# Side-chain swaps in a minibinder against a Chloroflexota ester cyclase

The site on this ester cyclase, from a Chloroflexota bacterium, mixes greasy and polar surfaces. Aliphatic and aromatic side chains lie among acidic residues and exposed backbone, so a binder has to cover the former without stranding the latter from hydrogen-bond partners. The starting design, an 88-residue minibinder, approaches it with two helices. All structures and outcomes below are model predictions, and none is an experimental result.

Target sequence: MSHHDNNLVVEKFYAEWKKGNWQGLGALLADNVVDHNPVPNQKPGKQGMIDGLKEFLQAFPDMQISGALMVCEGDKVFDHGVARATHKGTLTGIPASNRPVEFTYTDMYRIENGKIAEVWHVEDFVTVLQQIGAMPAASGAQPPASQPSTPTGRADKGRSQPGAPS

Starting design: QRRRSKRYRQAERQARQQILDNLAKNVDKAYKAYKLYEQLLNDPAPSPDPDDPSDPGSDPPKNYRVLIKYFEKNVRYYKELERLLKSQ

Modelled complex:
């Protein structure tokens, strides 16, 4: 499948999401699609991914993309851009704030037989949460020296304490 | 036709570098957020002072643990995207 054909699959996927055409969007996903970055509480598989995409559209129904960059190599498509929207629906349990958001996203799609078989997707939700007032801004802070090549998992491994407010 | 192919590859390299630069920035941002909220969760806020009604105290919301785990995973996912893009 050519790089142009693979790019078209990703472009159609966005177009169907934007229209809320879940049947058409689902037809672009492999039956065994893998979402490598599921949101919290996302069910496994294709339907879980569609449900997460429904929530995202409900939260940001007016989303517009600018500065889109697409890199296609073999069966992989990297898609990066800037999304602008208004927070008009519940997002991960956070009620609509009606505040504007502007954030970057980076996705990688593996295309197989004209369908999306794997997705890595990351949105800059830190910026979104700060913009909608659900998280303090981390302004002024500089990182310590270079970032570790892997997160140590410190928050996961030693800090899982259900119902332990201070 | 060959000129267009050369321009296409140059534009692709520039796009690839812009994506890599943005991934590095987002790794840094997600790491900072993860560490900030990990610190807030692990350093309990003082309990409200019952004799001072102007000091309600400040505890982190209960959902901070979910967000901390999500941001930690995002650091890994940004790095994985970076690795995949570089392997092309």
């Amino acid at each position: 499948m050519s790089h142009h054909d693979n790019n078209l699959v990703v472009e159609k996927f966005y177009a169907e999401w934007k229209k809320g055409n879940w049947q058409g969007l689902g037809a672009l996903l492999a039956d065994n699609v893998v979402d490598h970055n599921p949101v919290p509480n996302q069910k496994p598989g294709k339907q879980g991914m569609i449900d997460g995409l429904k929530e995202f559209l409900q939260a940001f129904p007016d989303m517009q993309i600018s500065g889109a960059l697409m890199v296609c190599e073999g069966d992989k498509v990297f898609d990066h851009g800037v999304a602008r929207a208004t927070h008009k629906g519940t997002l991960t349990g956070i009620p609509a704030s009606n505040r504007p958001v502007e954030f970057t996203y980076t996705d990688m799609y593996r295309i197989e037989n004209g369908k999306i078989a794997e997705v890595w997707h990351v949105e800059d939700f830190v910026t979104v949460l700060q913009q909608i007032g659900a998280m303090p801004a981390a302004s002024g802070a500089q990182p310590p020296a270079s970032q570790p090549s892997t997160p140590t998992g410190r928050a996961d491994k030693g800090r899982s304490q259900p119902g332990a407010p201070s | 036709q060959r000129r267009r192919s050369k321009r296409y590859r140059q534009a692709e390299r520039q796009a690839r570098q812009q994506i890599l630069d943005n991934l590095a920035k987002n790794v840094d941002k997600a790491y900072k957020a993860y560490k900030l909220y990990e610190q807030l969760l692990n350093d309990p806020a003082p309990s409200p002072d019952p004799d001072d009604p102007s000091d309600p105290g400040s505890d982190p919301p209960k959902n901070y643990r979910v967000l901390i785990k999500y941001f930690e995973k995002n650091v890994r996912y940004y790095k994985e995207l970076e690795r995949l893009l570089k392997s092309q």

Each candidate is made from, and compared with, the template, meaning the best design up to that point. Swaps are always in the binder, and target residues are identified as such.

## Binder termini, linker and peripheral positions

Candidate 1 pairs P44I, in the binder's connecting loop and without steady target contact, with L85W, where a helix 2 leucine rests on target F78. Binding to the target is examined, and the predicted result is a large loss relative to the template. No reliable pose emerges. The indole may be too bulky, or the loop may need proline's rigidity.

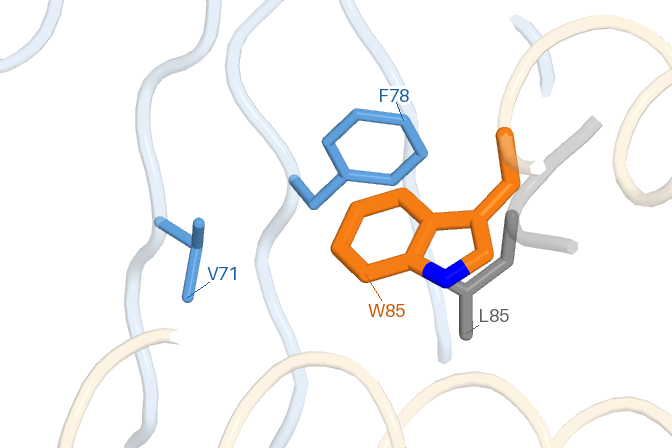
L85W near target V71 and F78, with the old side chain gray, the new one orange and target residues blue, as in all close-ups. Dashes in these pictures mark polar contacts in a single prediction; the text goes by what most predictions agree on, which may be fewer bonds.

Candidate 2 combines Y31P in helix 1 with V75L in helix 2, neither position having a steady partner on the target. The variant is annotated as strongly affinity-lowering in the prediction, and its placement is uncertain. Proline lacks the backbone NH that a helix needs, so a disrupted helix 1 is a plausible cause.

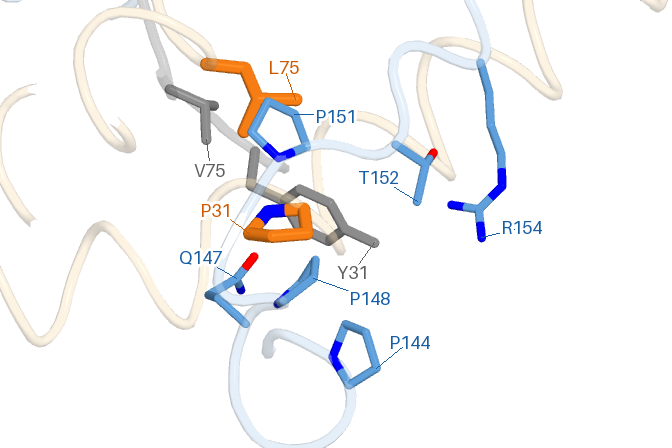
Y31P and V75L laid onto the earlier pose, with target P144, Q147, P148, P151, T152 and R154.

Candidate 3 carries E38D in helix 1 and E72D in helix 2, shortening glutamates that make no lasting target contact. The computed call is that binding is sharply down. The pose shifts, although neither aspartate engages the target. Contacts do not explain this, but aspartate's poorer helix propensity may contribute.

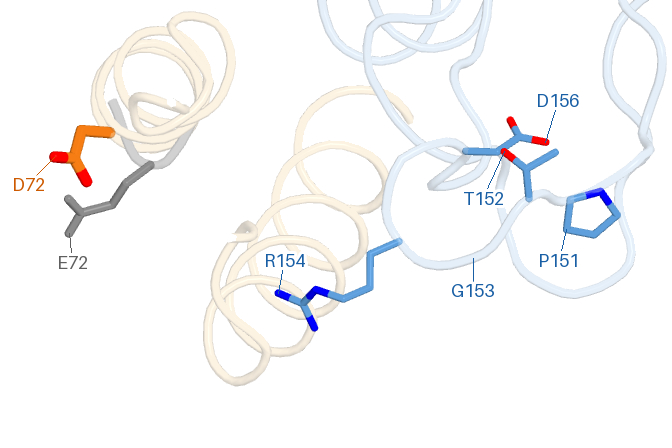
E72D with target P151, T152, G153, R154 and D156.

## The target's P40 loop and neighbouring helix

Candidate 4 makes two swaps in helix 2: Y70D, where the ring lies against target P40 and F125, and N74E, where the amide meets target V122. The modelled bond with the target is weaker than in the template. D70 only grazes the ring's former partners, E74 lies against target F125, and the binder shifts, drawing V66 off target P40. Placing carboxylates on a nonpolar patch probably costs both packing and hydration.

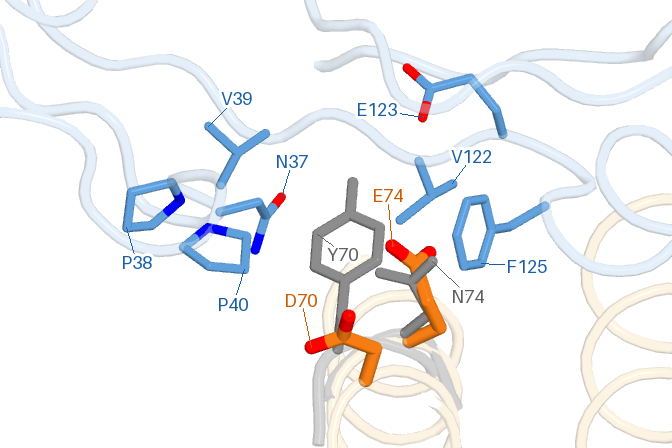
N74E and Y70D with target N37, P38, V39, P40, V122, E123 and F125.

Candidate 5 joins V66M, at a helix 2 contact with target P40, to E72G, which has no steady contact. Here the predicted result for binding is a gain over the template. M66 stays on the proline as the pose shifts, while binder E12 and I19 leave target V71. Methionine's flexible reach may suit this loop, though the glycine could also be responsible. Both swaps enter the template.

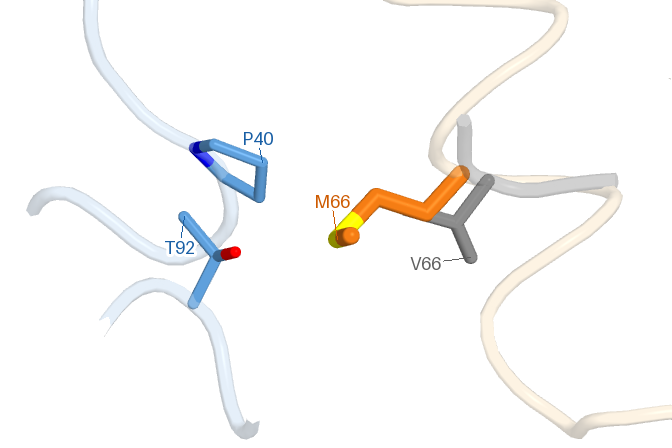
V66M with target P40 and T92.

Candidate 6 combines A33K, where a helix 1 alanine sits on target V126, with L85W, at the contact with target F78. The prediction annotates this variant as markedly affinity-lowering. K33 extends to target M135 and W85 adds a hydrogen bond to target E73, but the binder moves, and its Y37 and L40 lose target P136. Either larger side chain may displace it. L85W has now appeared in two large losses, though never alone.

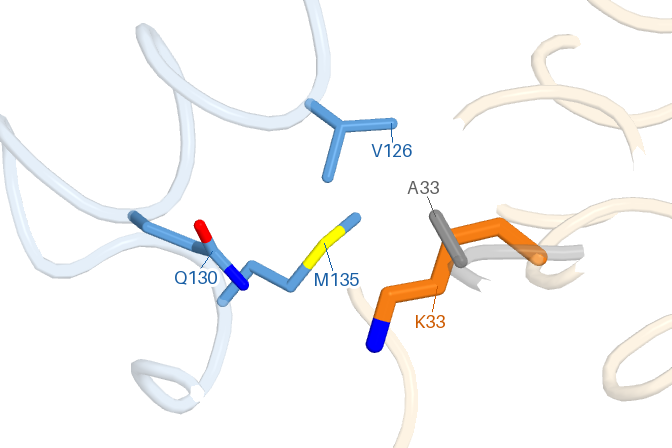
A33K with target V126, Q130 and M135.

Candidate 7 has L67E, replacing a helix 2 leucine that touches target L129, and Q88N, shortening the terminal residue that lies on target E73. Predicted binding is down. E67 finds no stable partner, N88 scarcely reaches target E73, and binder L84 loses target F78. Giving up a leucine-to-leucine contact is one likely cost.

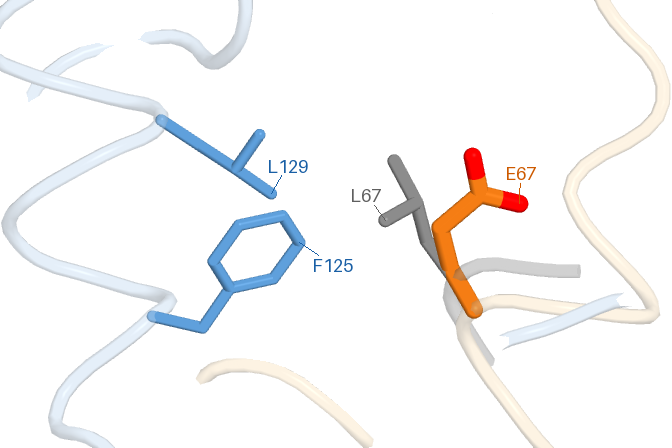
L67E with target F125 and L129.

Candidate 8 changes the same contacts with target L129 and E73, using L67W and Q88R. The computed bond with the target is weaker than the template's. W67 spreads over target P40, T92, F125 and L129 and hydrogen-bonds to T92, while R88 remains against target E73. However, binder Y70 loses target F125 and binder Y78 loses target V122. The indole may win its contacts at the expense of the rest of the helix.

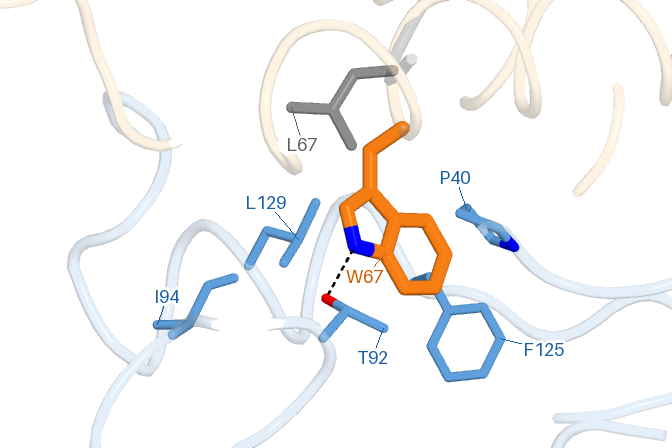
L67W with target P40, T92, I94, F125 and L129.

Candidate 9 alters helix 1 with E12W, at a glutamate close to the like-charged target E73, and A33Y, at the contact with target V126. Binding is examined, and the model returns a large loss relative to the template. The complex has no dependable pose. One or both rings may be too large for the available space.

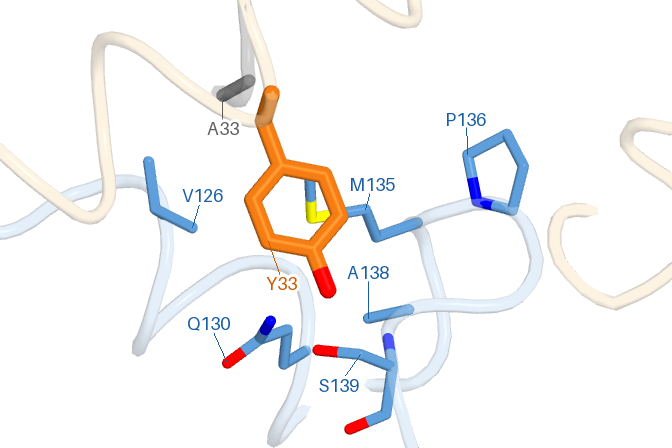
A33Y laid onto the earlier pose, with target V126, Q130, M135, P136, A138 and S139.

## The target's strands and adjoining backbone

Candidate 10 pairs E12Q, again beside target E73, with Y77Q in helix 2, where tyrosine touches target H36 and N37 and hydrogen-bonds to the H36 backbone. The variant is annotated as affinity-enhancing by prediction. Q12 bonds to the backbone of target M70 and C72. Q77 lies against target N37, W120 and V122 and bonds to the H121 backbone, while binder Y37 gains hydrogen bonds to target Q130 and the P136 backbone. Relief of charge repulsion and amide pairing with the backbone could both help. The two swaps are carried forward.

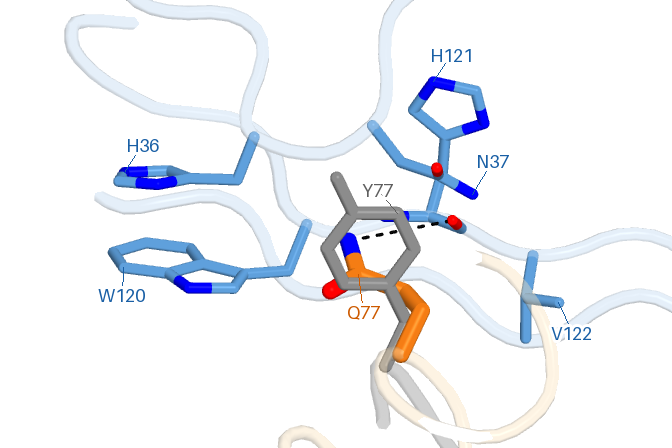
Y77Q with target H36, N37, W120, H121 and V122.

Candidate 11 carries A15H and L23N, at helix 1 residues that rest on target L69 and T106 respectively. The modelled call is that binding is far down. Both contacts persist, with new hydrogen bonds from H15 to the target M70 backbone and from N23 to target T106. Binder Y37, however, loses its hydrogen bonds to the target. The new bonds may not repay the cost of burying polar groups.

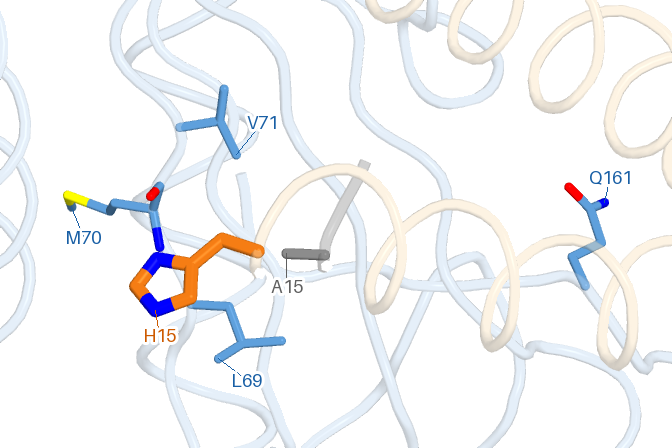
A15H with target L69, M70, V71 and Q161.

Candidate 12 combines L36Q, at a helix 1 position without steady contact, with Y78G, where a helix 2 ring covers target V122. The predicted bond with the target is much weaker than in the template. Q36 merely brushes target A138 and S139, and G78 hardly reaches target V122. Removing the ring probably leaves a gap, and glycine may also loosen the helix.

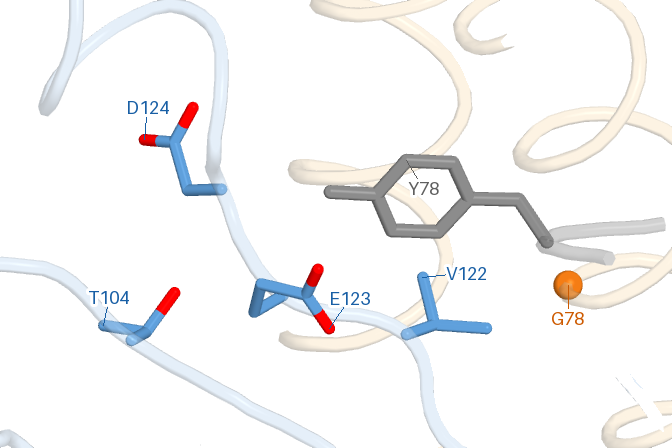
Y78G with target T104, V122, E123 and D124.

Candidate 13 makes Y78M, at that same contact with target V122, and L81N, where a helix 2 leucine nestles among target T106, M108, W120 and V122. The computed result for binding is a large loss against the template, with no trustworthy pose. Asparagine seems ill suited to this largely hydrophobic surface, and methionine may not replace the ring.

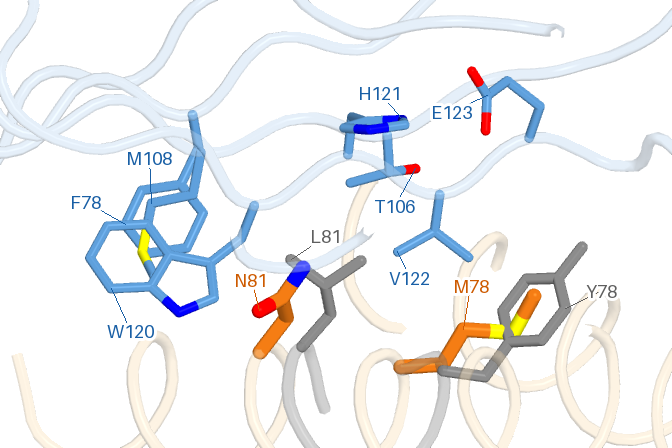
L81N and Y78M with target F78, T106, M108, W120, H121, V122 and E123.

Candidate 14 pairs R7G, in helix 1 and without steady contact, with K73T, where a helix 2 lysine hydrogen-bonds to the backbone of target P38. The model annotates the variant as affinity-lowering. Neither new residue holds a target contact, the pose shifts, and binder Y37 loses its bonds to target Q130 and P136. Threonine is probably too short to reach the P38 carbonyl.

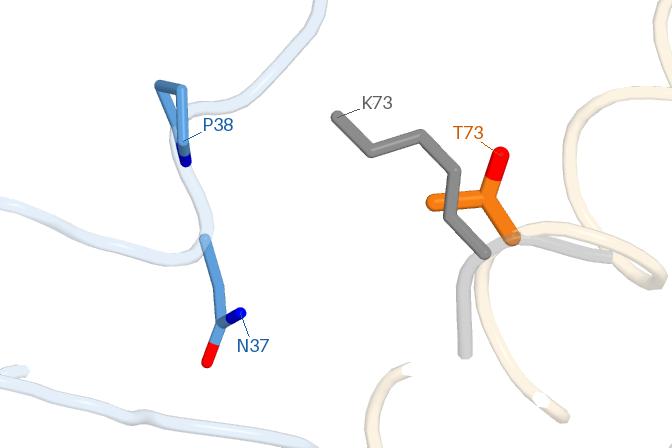
K73T with target N37 and P38.

## The margins of the interface

Candidate 15 has A33D, on target V126, and Q88V, at the terminus that now touches target E73 and F78. The predicted call is that binding is up. Both positions keep their partners, and binder Y37 gains contact with target V126. Valine may suit the phenyl ring of target F78. D33 sits near the like-charged target D124, however, so the contacts do not fully explain the gain, and the aspartate may simply be tolerated. Both swaps join the template.

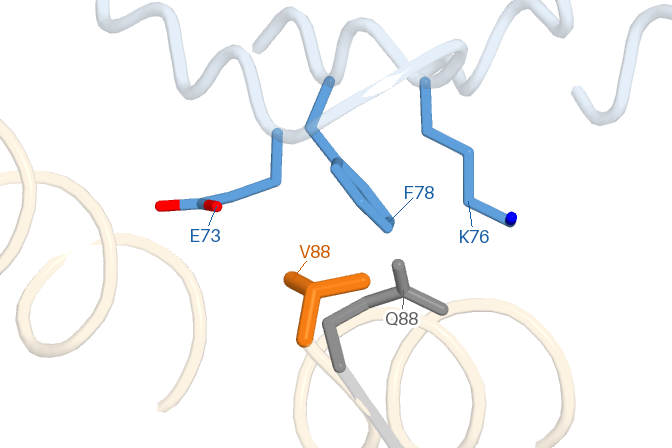
Q88V with target E73, K76 and F78.

Candidate 16 changes helix 1 with A15S, on target L69, and N26E, where asparagine just skims target H80, T104 and T106. The modelled bond with the target is about as strong as in the template, which is retained. S15 preserves the L69 contact, and E26 hydrogen-bonds to target H80 and T104. Those bonds may only offset the water that the carboxylate gives up.

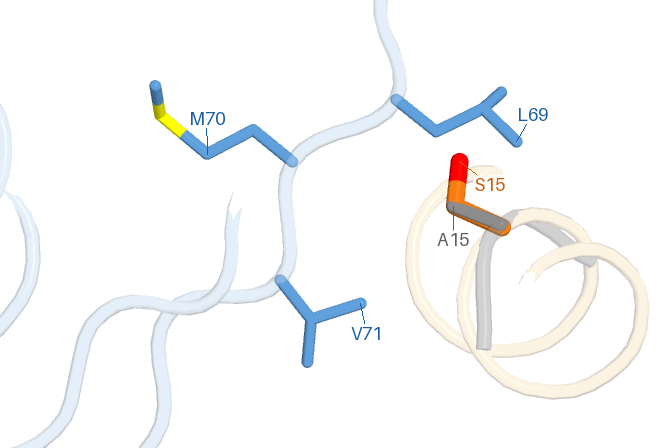
A15S with target L69, M70 and V71.

Candidate 17 combines N26E, at the same light contact, with N74Q, where asparagine hydrogen-bonds to target N37 and touches target V122. The predicted result for binding is approximate parity, and the template stands. E26 again bonds to target H80 and T104. Q74 keeps V122 but bonds to the target E123 backbone instead, and binder K73 loses its bond to target P38. The design appears to trade polar contacts for others of similar worth.

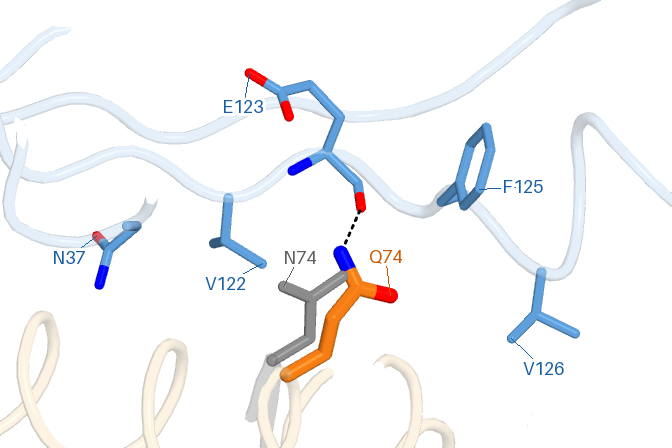
N74Q with target N37, V122, E123, F125 and V126.

Candidate 18 alters helix 2 with F71Y, where phenylalanine lies among target V126, L129 and M135, and K73I, at the bond to the target P38 backbone. The variant is annotated as affinity-lowering in the computation. In a shifted pose, Y71 retains only a glancing touch on target V126, I73 has no steady contact, and binder K29 loses its salt bridge to target D124. The hydroxyl may fit poorly in the greasy patch, and isoleucine cannot replace lysine's hydrogen bond.

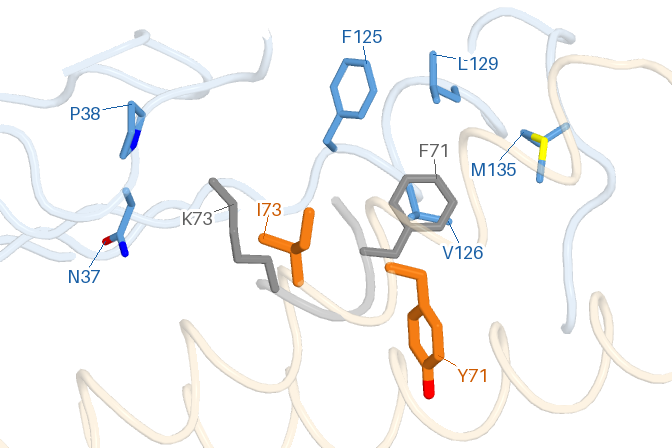
F71Y and K73I with target N37, P38, F125, V126, L129 and M135.

## The assembled interface

The best design is candidate 15, which carries E12Q, A33D, V66M, E72G, Y77Q and Q88V. It is predicted to bind far better than the starting design, and its interface is modelled with confidence.

Final design: QRRRSKRYRQAQRQARQQILDNLAKNVDKAYKDYKLYEQLLNDPAPSPDPDDPSDPGSDPPKNYRMLIKYFGKNVRQYKELERLLKSV

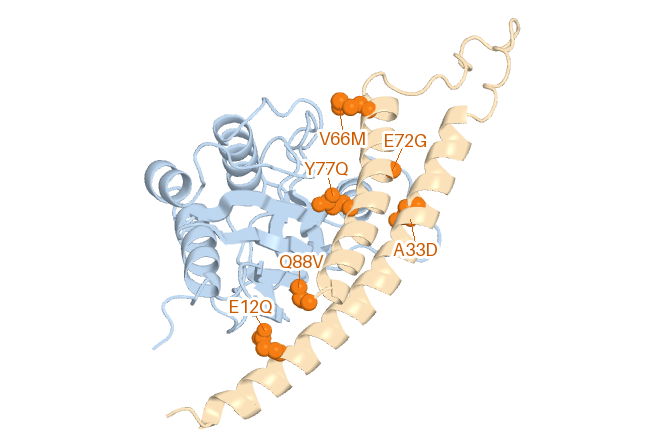
The final complex, with the target pale blue, the binder pale orange and side chains that differ from the start as orange spheres.

## What this target wants

Because the swaps come in pairs, preferences at single positions are inferences. The predictions favor a nonpolar face along binder helix 2: M66 and Y70 on the target's P40 loop, L67 and F71 around target L129, Y78 over target V122, L81 against target M108 and W120, and L84, L85 and V88 at target F78. In helix 1 they favor a small residue at 15 on target L69, leucine at 23 on target T106, and Y37 against target M135 and P136.

The favored polar groups are those that reach target backbone, notably Q12, K73 and Q77, along with K29 paired to target D124. Binder positions 26 and 74 appear to accept glutamate and glutamine without predicted gain.

The predictions disfavor bulky replacements at binder positions 12, 15, 33, 67 and 85, polar or charged replacements at 23, 67, 70, 71 and 81, and loss of the ring at 78 or the lysine at 73. Proline within helix 1 and glutamate-to-aspartate swaps in the helices also accompany large predicted losses, even without target contact. Added contacts are an unreliable guide, since several candidates gain them locally while losing others elsewhere.